Designing a minibinder against a bacterial N-acetyltransferase

The site on this bacterial N-acetyltransferase offers a binder little to grip. It centres on an alanine-rich helix, flanked by strands and loops that mix nonpolar side chains with polar groups, and a 90-residue minibinder has to complement both surfaces. All structures and binding effects described here are computed predictions, not laboratory measurements.

Target sequence: MSGAEAPAIHNNDADSRFETTMDQETAFVEYKRTGDTIELTHTIVPPRIEGRGVGTALAEYALHFARTNSLNVIPTCAFIAAHIASHPEHADLVA

Starting binder: GELERLRRRYDRAVRTYRAIRPLLSPGMARVFDILATKARRAYNYLFGGEPDPEYDYSERYNYGYVSPRAFLRAFILAVDAALRAVRAAQ

Co-folded model of the target and the binder:
């Protein structure tokens, strides 16, 4: 976690995903938003940019977005569920 | 080899998760239930010979969550961390 790059992540609302592009590769977290709930369904990190902390940065961005927007999180994405399990400060967000 | 050690660590982690689950907060219990379900699918894919189109696609194209092996390791580590947290609270 420490030493990870700070990728420029944004909310692609049109495609319902948080995404960033590095070296012409796009990594993203897909979501489904219903009322006050956001379900984080898939995390995609292309192989060429793996190991650079991108997945963790996306997870933190998504959880911050949920907190800032008063959303409850359903982490059906295995990567984000594992991230929350290892960082219990996010547990209060879980629906 | 490494896969057989991974299988044994997973089996132990499942037993630990089941033992500590009643001691987890509601939110963490829900997170670990999701993890355990997905870890079981990854286990069945790697060791049970059960096809899984999502993991077949993920392994071929490195699409989605990294890999079944990496996910089982993450589950094992998460359960170990939860056990330590439960013991520290006692």
């Amino acid at each position: 976690m420490s030493g990870a790059e700070a990728p420029a992540i944004h909310n692609n609302d049109a495609d319902s995903r948080f995404e960033t592009t590095m070296d012409q590769e796009t990594a993203f977290v897909e979501y489904k938003r219903t009322g006050d709930t956001i379900e984080l369904t898939h995390t995609i990190v292309p192989p060429r940019i793996e190991g650079r902390g991108v997945g963790t940065a996306l997870a933190e961005y998504a959880l911050h977005f949920a907190r800032t927007n008063s959303l409850n999180v359903i982490p059906t994405c295995a990567f984000i569920a594992a991230h929350i399990a290892s960082h219990p400060e996010h547990a209060d967000l879980v629906a | 080899g490494e896969l057989e050690r991974l299988r044994r660590r997973y089996d132990r982690a499942v037993r630990t998760y089941r033992a500590i689950r009643p001691l987890l907060s509601p939110g963490m219990a829900r997170v670990f239930d999701i993890l355990a379900t997905k870890a079981r699918r990854a286990y069945n894919y790697l060791f049970g010979g059960e096809p899984d189109p999502e993991y077949d696609y993920s392994e071929r194209y490195n699409y989605g969550y990294v890999s079944p092996r990496a996910f089982l390791r993450a589950f094992i580590l998460a359960v170990d961390a939860a056990l330590r947290a439960v013991r520290a609270a006692q």

Every substitution is made in the binder, and each mutant is built on and compared with the running best, initially the starting design.

With arginine in place of Leu35, predicted binding comes out far weaker than for the running best. The leucine, in the binder's second helix, rests on target Ala81 and Ala82, whereas the mutant has no reliable placement. These methyl groups probably offer nothing to offset burying a charge.

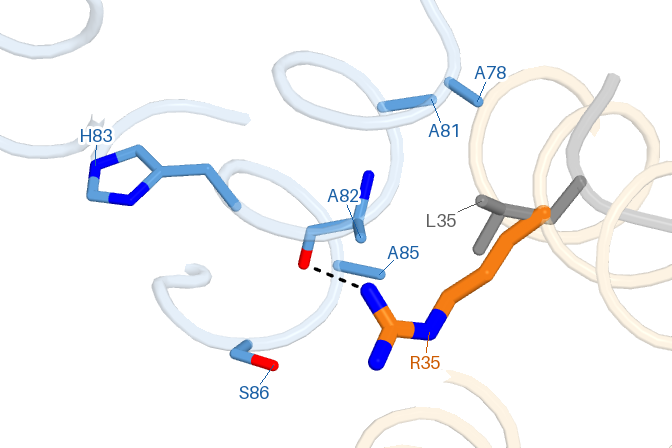
Arginine (orange) in place of Leu35 (gray), with target residues including Ala78, Ala81 and Ala82 in blue. Throughout, dashed lines are the polar contacts of just the one model drawn; the text follows the consensus of the predictions, so the two can differ.

With lysine installed in place of Leu35, the binder is expected to prove far inferior. No dependable complex emerges, suggesting that a slimmer cation suits the alanine patch no better.

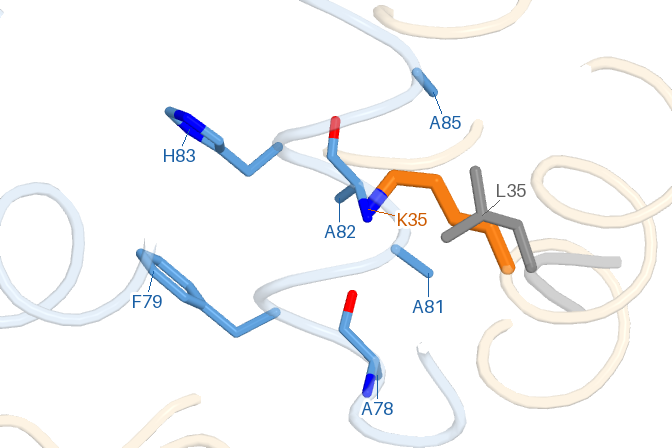
Lysine in place of Leu35, overlaid on the earlier pose near target Ala78, Ala81 and Ala82.

Following substitution of leucine in place of Phe32, the modelled complex shows greatly improved binding. The phenylalanine lies against target Ala85, while leucine makes no lasting contact, so the contacts do not explain the gain. A smaller side chain may let the second helix seat more comfortably. This mutant becomes the running best.

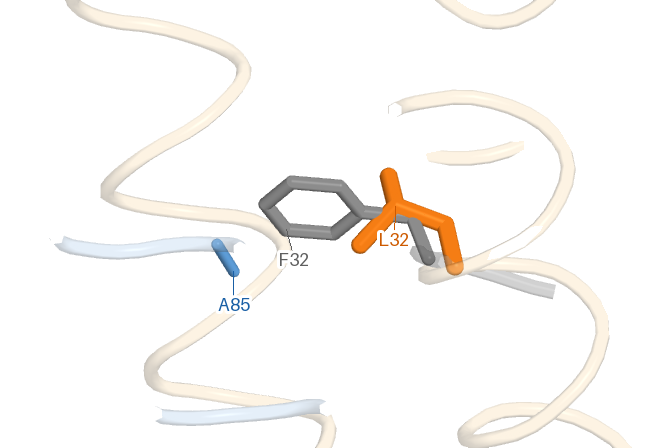
Leucine in place of Phe32, with target Ala85.

With tyrosine in place of Ser58, computed binding comes out weaker. This third-helix position goes from no steady contact to grazing target His42, and binder Gly64 and Tyr65 gain contacts with target Glu50. These additions leave the decline unexplained, and serine stays.

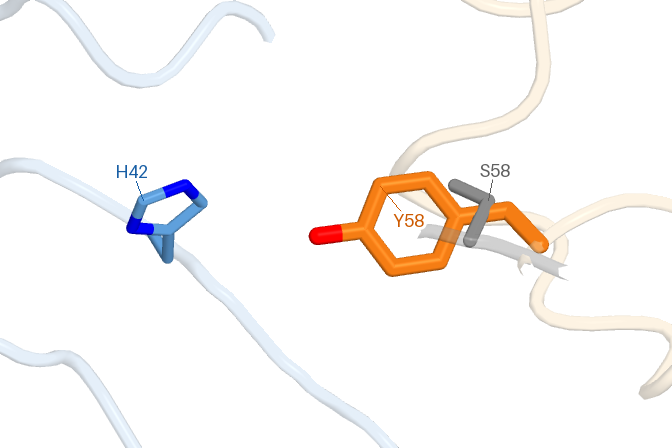
Tyrosine in place of Ser58, with target His42.

With glycine installed in place of Met28, the binder is predicted to be inferior. Methionine reaches from the second helix across target Ala85, Pro88 and Ala91, while glycine only brushes Ala91. Lost nonpolar packing and a more flexible helix could both contribute.

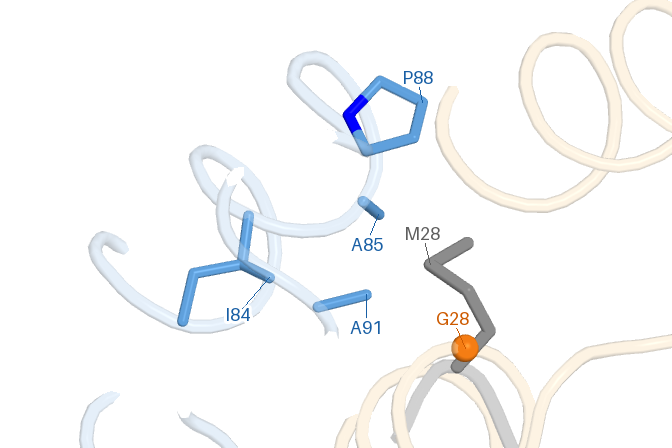
Glycine in place of Met28, with target Ile84, Ala85, Pro88 and Ala91.

With methionine in place of Gly27, the complex shows severely impaired binding in the prediction. Glycine sits just within reach of target Ala91 and Val94, and the mutant cannot be placed with confidence. Methionine may fit this edge poorly, but there are no contacts to show why.

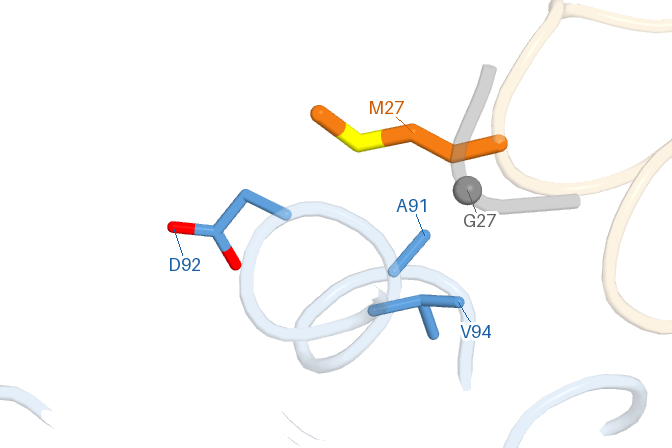
Methionine in place of Gly27, with target Ala91, Asp92 and Val94.

With phenylalanine in place of Ala74, predicted binding comes out stronger. From the fourth helix, alanine scarcely reaches target Ala82, but the ring covers target Ala78, Phe79 and Ala82, apparently filling vacant nonpolar space. Binder Tyr63 also picks up target Pro46. Phe74 joins Leu32 in the running best.

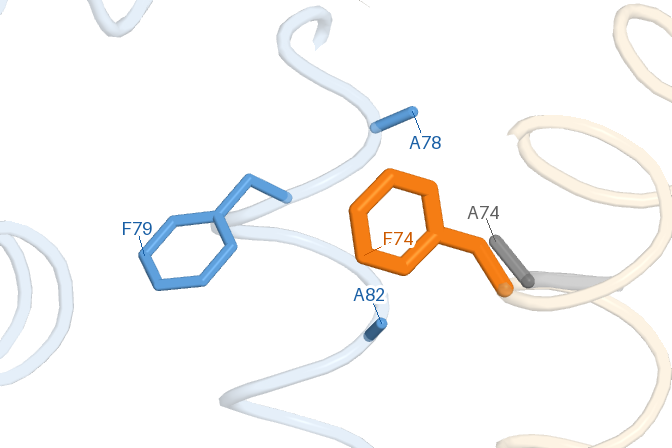
Phenylalanine in place of Ala74, with target Ala78, Phe79 and Ala82.

With asparagine in place of Gly27, glutamate in place of Pro53 and alanine in place of Leu83, the binder is expected to prove inferior. Asn27 hydrogen-bonds to the backbone of target Ala91 and Val94, while the other two positions stay off the interface. However, binder Met28, Arg30 and Val31 lose packing against target Ala91, Val94 and Ile84, respectively. That may outweigh the new bonds, though no single substitution can be blamed.

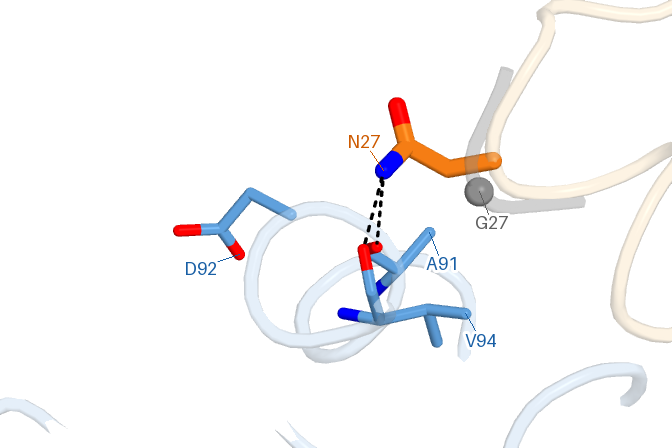
Asparagine in place of Gly27, with target Ala91, Asp92 and Val94.

Following introduction of proline in place of Leu35, phenylalanine in place of Tyr63 and valine in place of Phe74, modelled binding is greatly impaired. In the running best, Leu35 and Phe74 cover the target helix, and Tyr63 lies on target Ile44, Pro46 and Pro47. The mutant has no credible bound arrangement. Proline distorting the second helix is plausible, but its effect cannot be separated from the others.

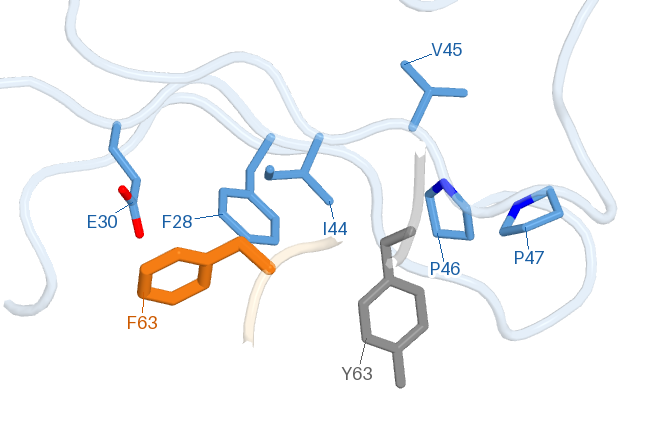
Phenylalanine in place of Tyr63, overlaid on the earlier pose near target Ile44, Val45, Pro46 and Pro47.

With glutamine in place of the binder's Ala85, computed binding comes out about equal to the running best. The longer side chain reaches target Pro88, where alanine has no steady partner. This peripheral contact from the fourth helix seems to add little, and the substitution is not kept.

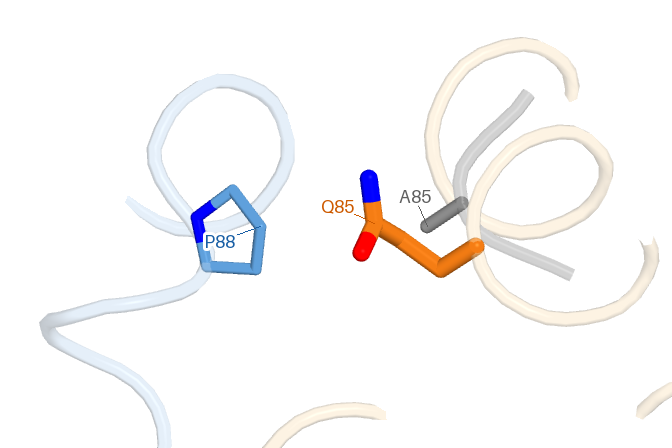
Glutamine in place of binder Ala85, with target Pro88.

With proline installed in place of Phe74, the binder is predicted to be inferior. Packing on target Ala78 and Phe79 disappears, leaving a glancing contact with Ala82. Binder Tyr61 gains target Ile44, apparently too little to make up for the missing ring and possible strain in the helix.

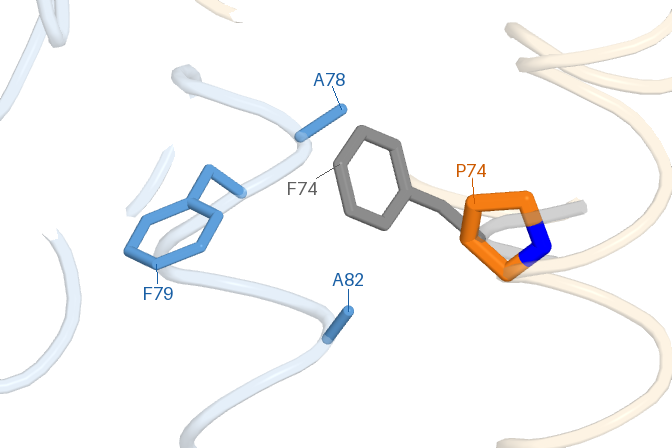
Proline in place of Phe74, with target Ala78, Phe79 and Ala82.

Following substitution of tyrosine in place of Leu35, the modelled complex shows severely impaired binding. Leucine now touches target Ala78, Ala81 and Ala82, and the mutant finds no reliable position. Since tyrosine is uncharged, bulk probably matters here too.

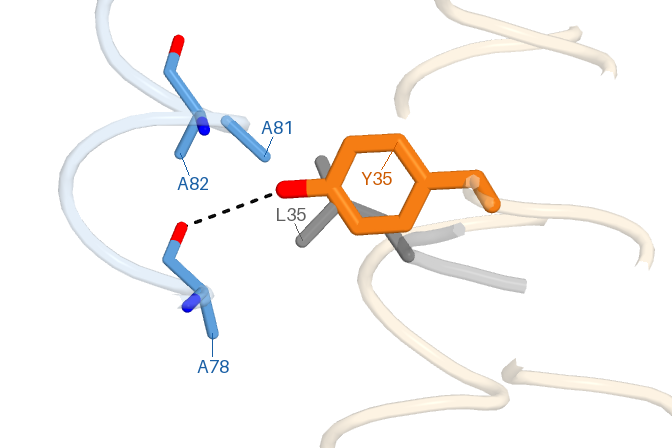
Tyrosine in place of Leu35, with target Ala78, Ala81 and Ala82.

With glutamine in place of Gly27, tyrosine in place of Ser58 and aspartate in place of Phe71, predicted binding comes out stronger. Gln27 settles against target Ala91 and Val94, Tyr58 skims target His42 and Ile44, and Asp71 gives up most of the ring's contact with target Ala78. Hydrogen bonds appear from binder Arg30 to the backbone of target Ala95 and from binder Glu54 to target His42, although binder Met28 and Val31 lose some packing.

No substitution can take sole credit, and Tyr58 alone is unfavorable in the earlier background. Glutamine's fit does suggest that length alone is not methionine's problem at binder position 27. All three substitutions enter the running best.

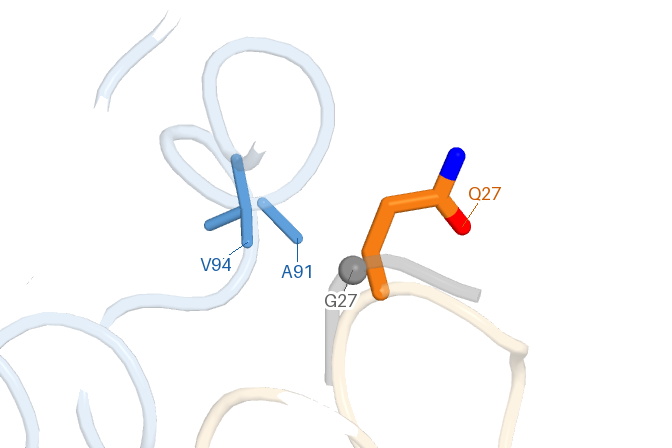
Glutamine in place of Gly27, with target Ala91 and Val94.

With tryptophan installed in place of Leu35, the binder is expected to prove far inferior. Leucine's fit against the target alanines gives way to an uncertain placement, as might happen if the large indole holds the helices apart.

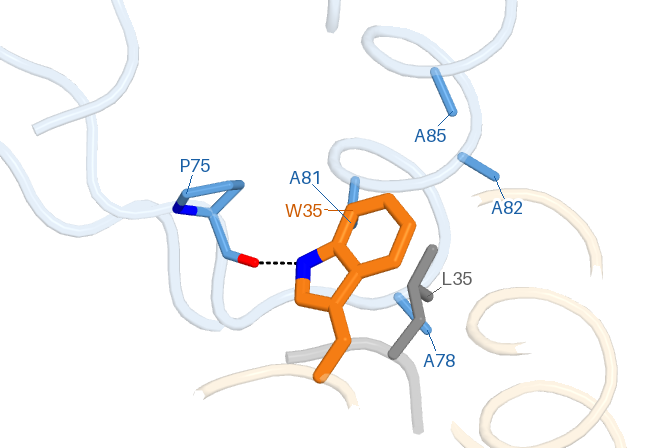
Tryptophan in place of Leu35, with target Pro75, Ala78, Ala81, Ala82 and Ala85.

Following substitution of tryptophan in place of Leu32, the computed complex shows impaired binding. Tryptophan presses on target Ala85, which leucine now just grazes. Binder Met28 gains packing, but binder Arg30 loses its packing on target Ala95, as does binder Ala78 on target Ala82. As with phenylalanine, a ring here may make its own contact at the expense of the overall fit.

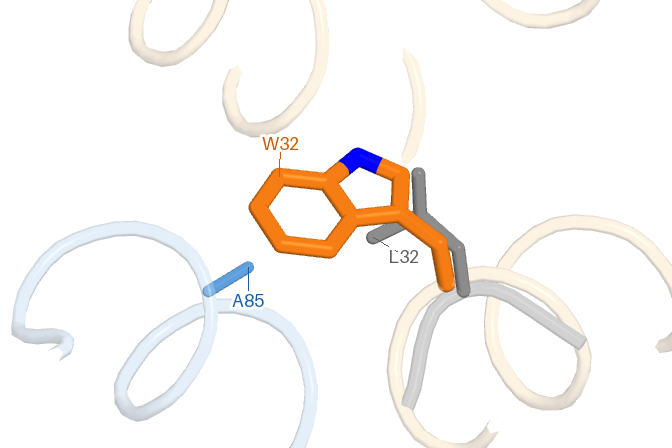
Tryptophan in place of Leu32, with target Ala85.

With tryptophan in place of Val31, predicted binding comes out far weaker. Valine nestles against target Ala81 and Val94, and the mutant yields no trustworthy complex. That space is probably too tight for an indole.

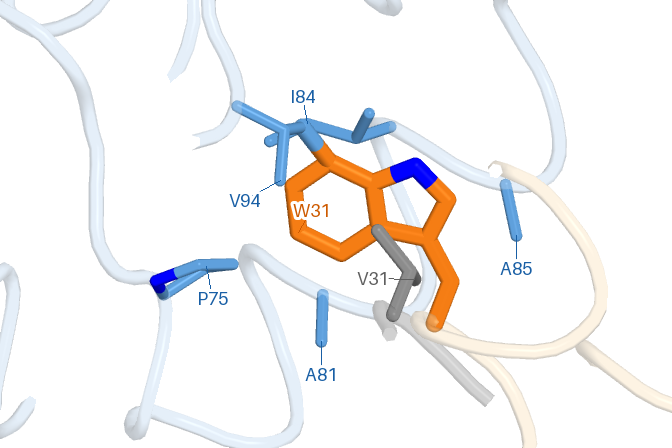
Tryptophan in place of Val31, with target Pro75, Ala81, Ile84, Ala85 and Val94.

With isoleucine installed in place of Leu35, the binder is expected to be roughly equivalent. It keeps the contacts with target Ala78, Ala81 and Ala82, while binder Gln27 and Lys38 lose some packing and Asp71 gains some. An aliphatic side chain of the same size seems sufficient, and leucine stays.

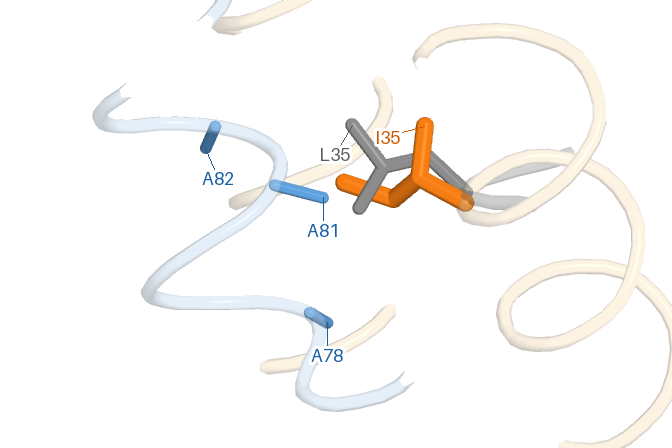
Isoleucine in place of Leu35, with target Ala78, Ala81 and Ala82.

Following substitution of methionine in place of Phe74, modelled binding is essentially unchanged. Methionine covers the same target Ala78, Phe79 and Ala82, which suggests that nonpolar reach matters more than aromaticity. Phenylalanine is retained.

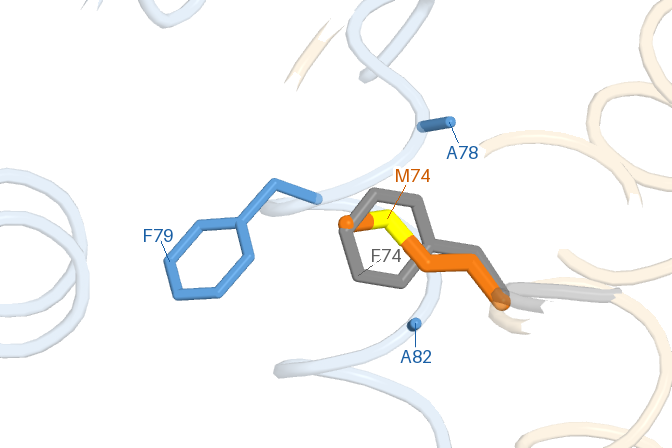
Methionine in place of Phe74, with target Ala78, Phe79 and Ala82.

With leucine in place of Arg30, glutamate in place of Asp71 and isoleucine in place of the binder's Ala81, computed binding comes out about equal to the running best. Leu30 trades the hydrogen bond to target Ala95 for packing on Val94, Glu71 meets target Ala78, and Ile81 meets target Ser86. Binder Glu54 loses its bond to target His42, and packing on target Ala82 thins. Gains and losses may cancel, and none of these substitutions is kept.

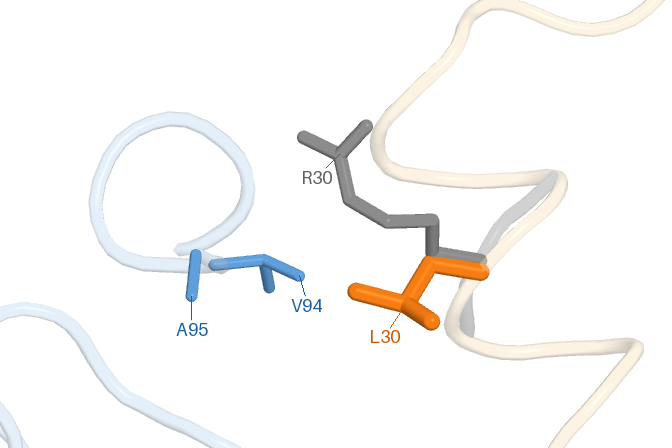
Leucine in place of Arg30, with target Val94 and Ala95.

The best design overall carries Gln27, Leu32, Tyr58, Asp71 and Phe74. It is predicted to bind far better than the start, with a confidently modelled interface.

Final binder: GELERLRRRYDRAVRTYRAIRPLLSPQMARVLDILATKARRAYNYLFGGEPDPEYDYYERYNYGYVSPRADLRFFILAVDAALRAVRAAQ

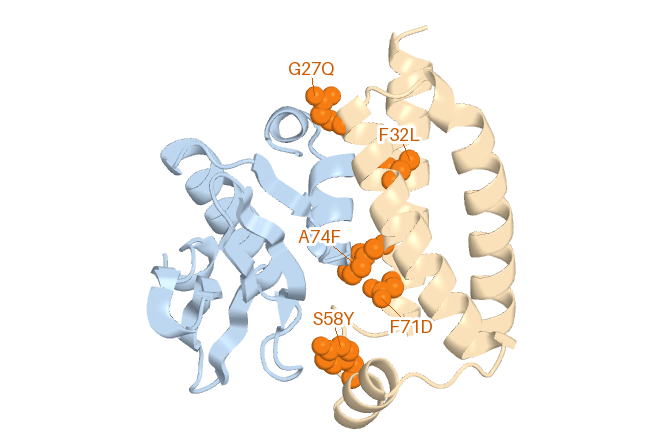
The final complex, with the target pale blue, the binder pale orange and side chains that differ from the start as orange spheres.

The predictions favor a closely sized nonpolar face over the target's alanine-rich helix. On the binder, that means compact valine at 31, leucine or isoleucine at 35, leucine rather than an aromatic ring at 32, methionine rather than glycine at 28, and phenylalanine or methionine at 74. Around this core, binder Tyr63 and Tyr65 cover the target's strand and loop near Ile44, while binder Arg30, Lys38 and Glu54 hydrogen-bond to target Ala95, Thr76 and His42. Binder Gln27, Tyr58 and Asp71 are supported only as a set. The predictions argue against positive charge or aromatic bulk at binder position 35, tryptophan at 31, methionine at 27 and proline at 74, and against assuming that an added contact means tighter binding.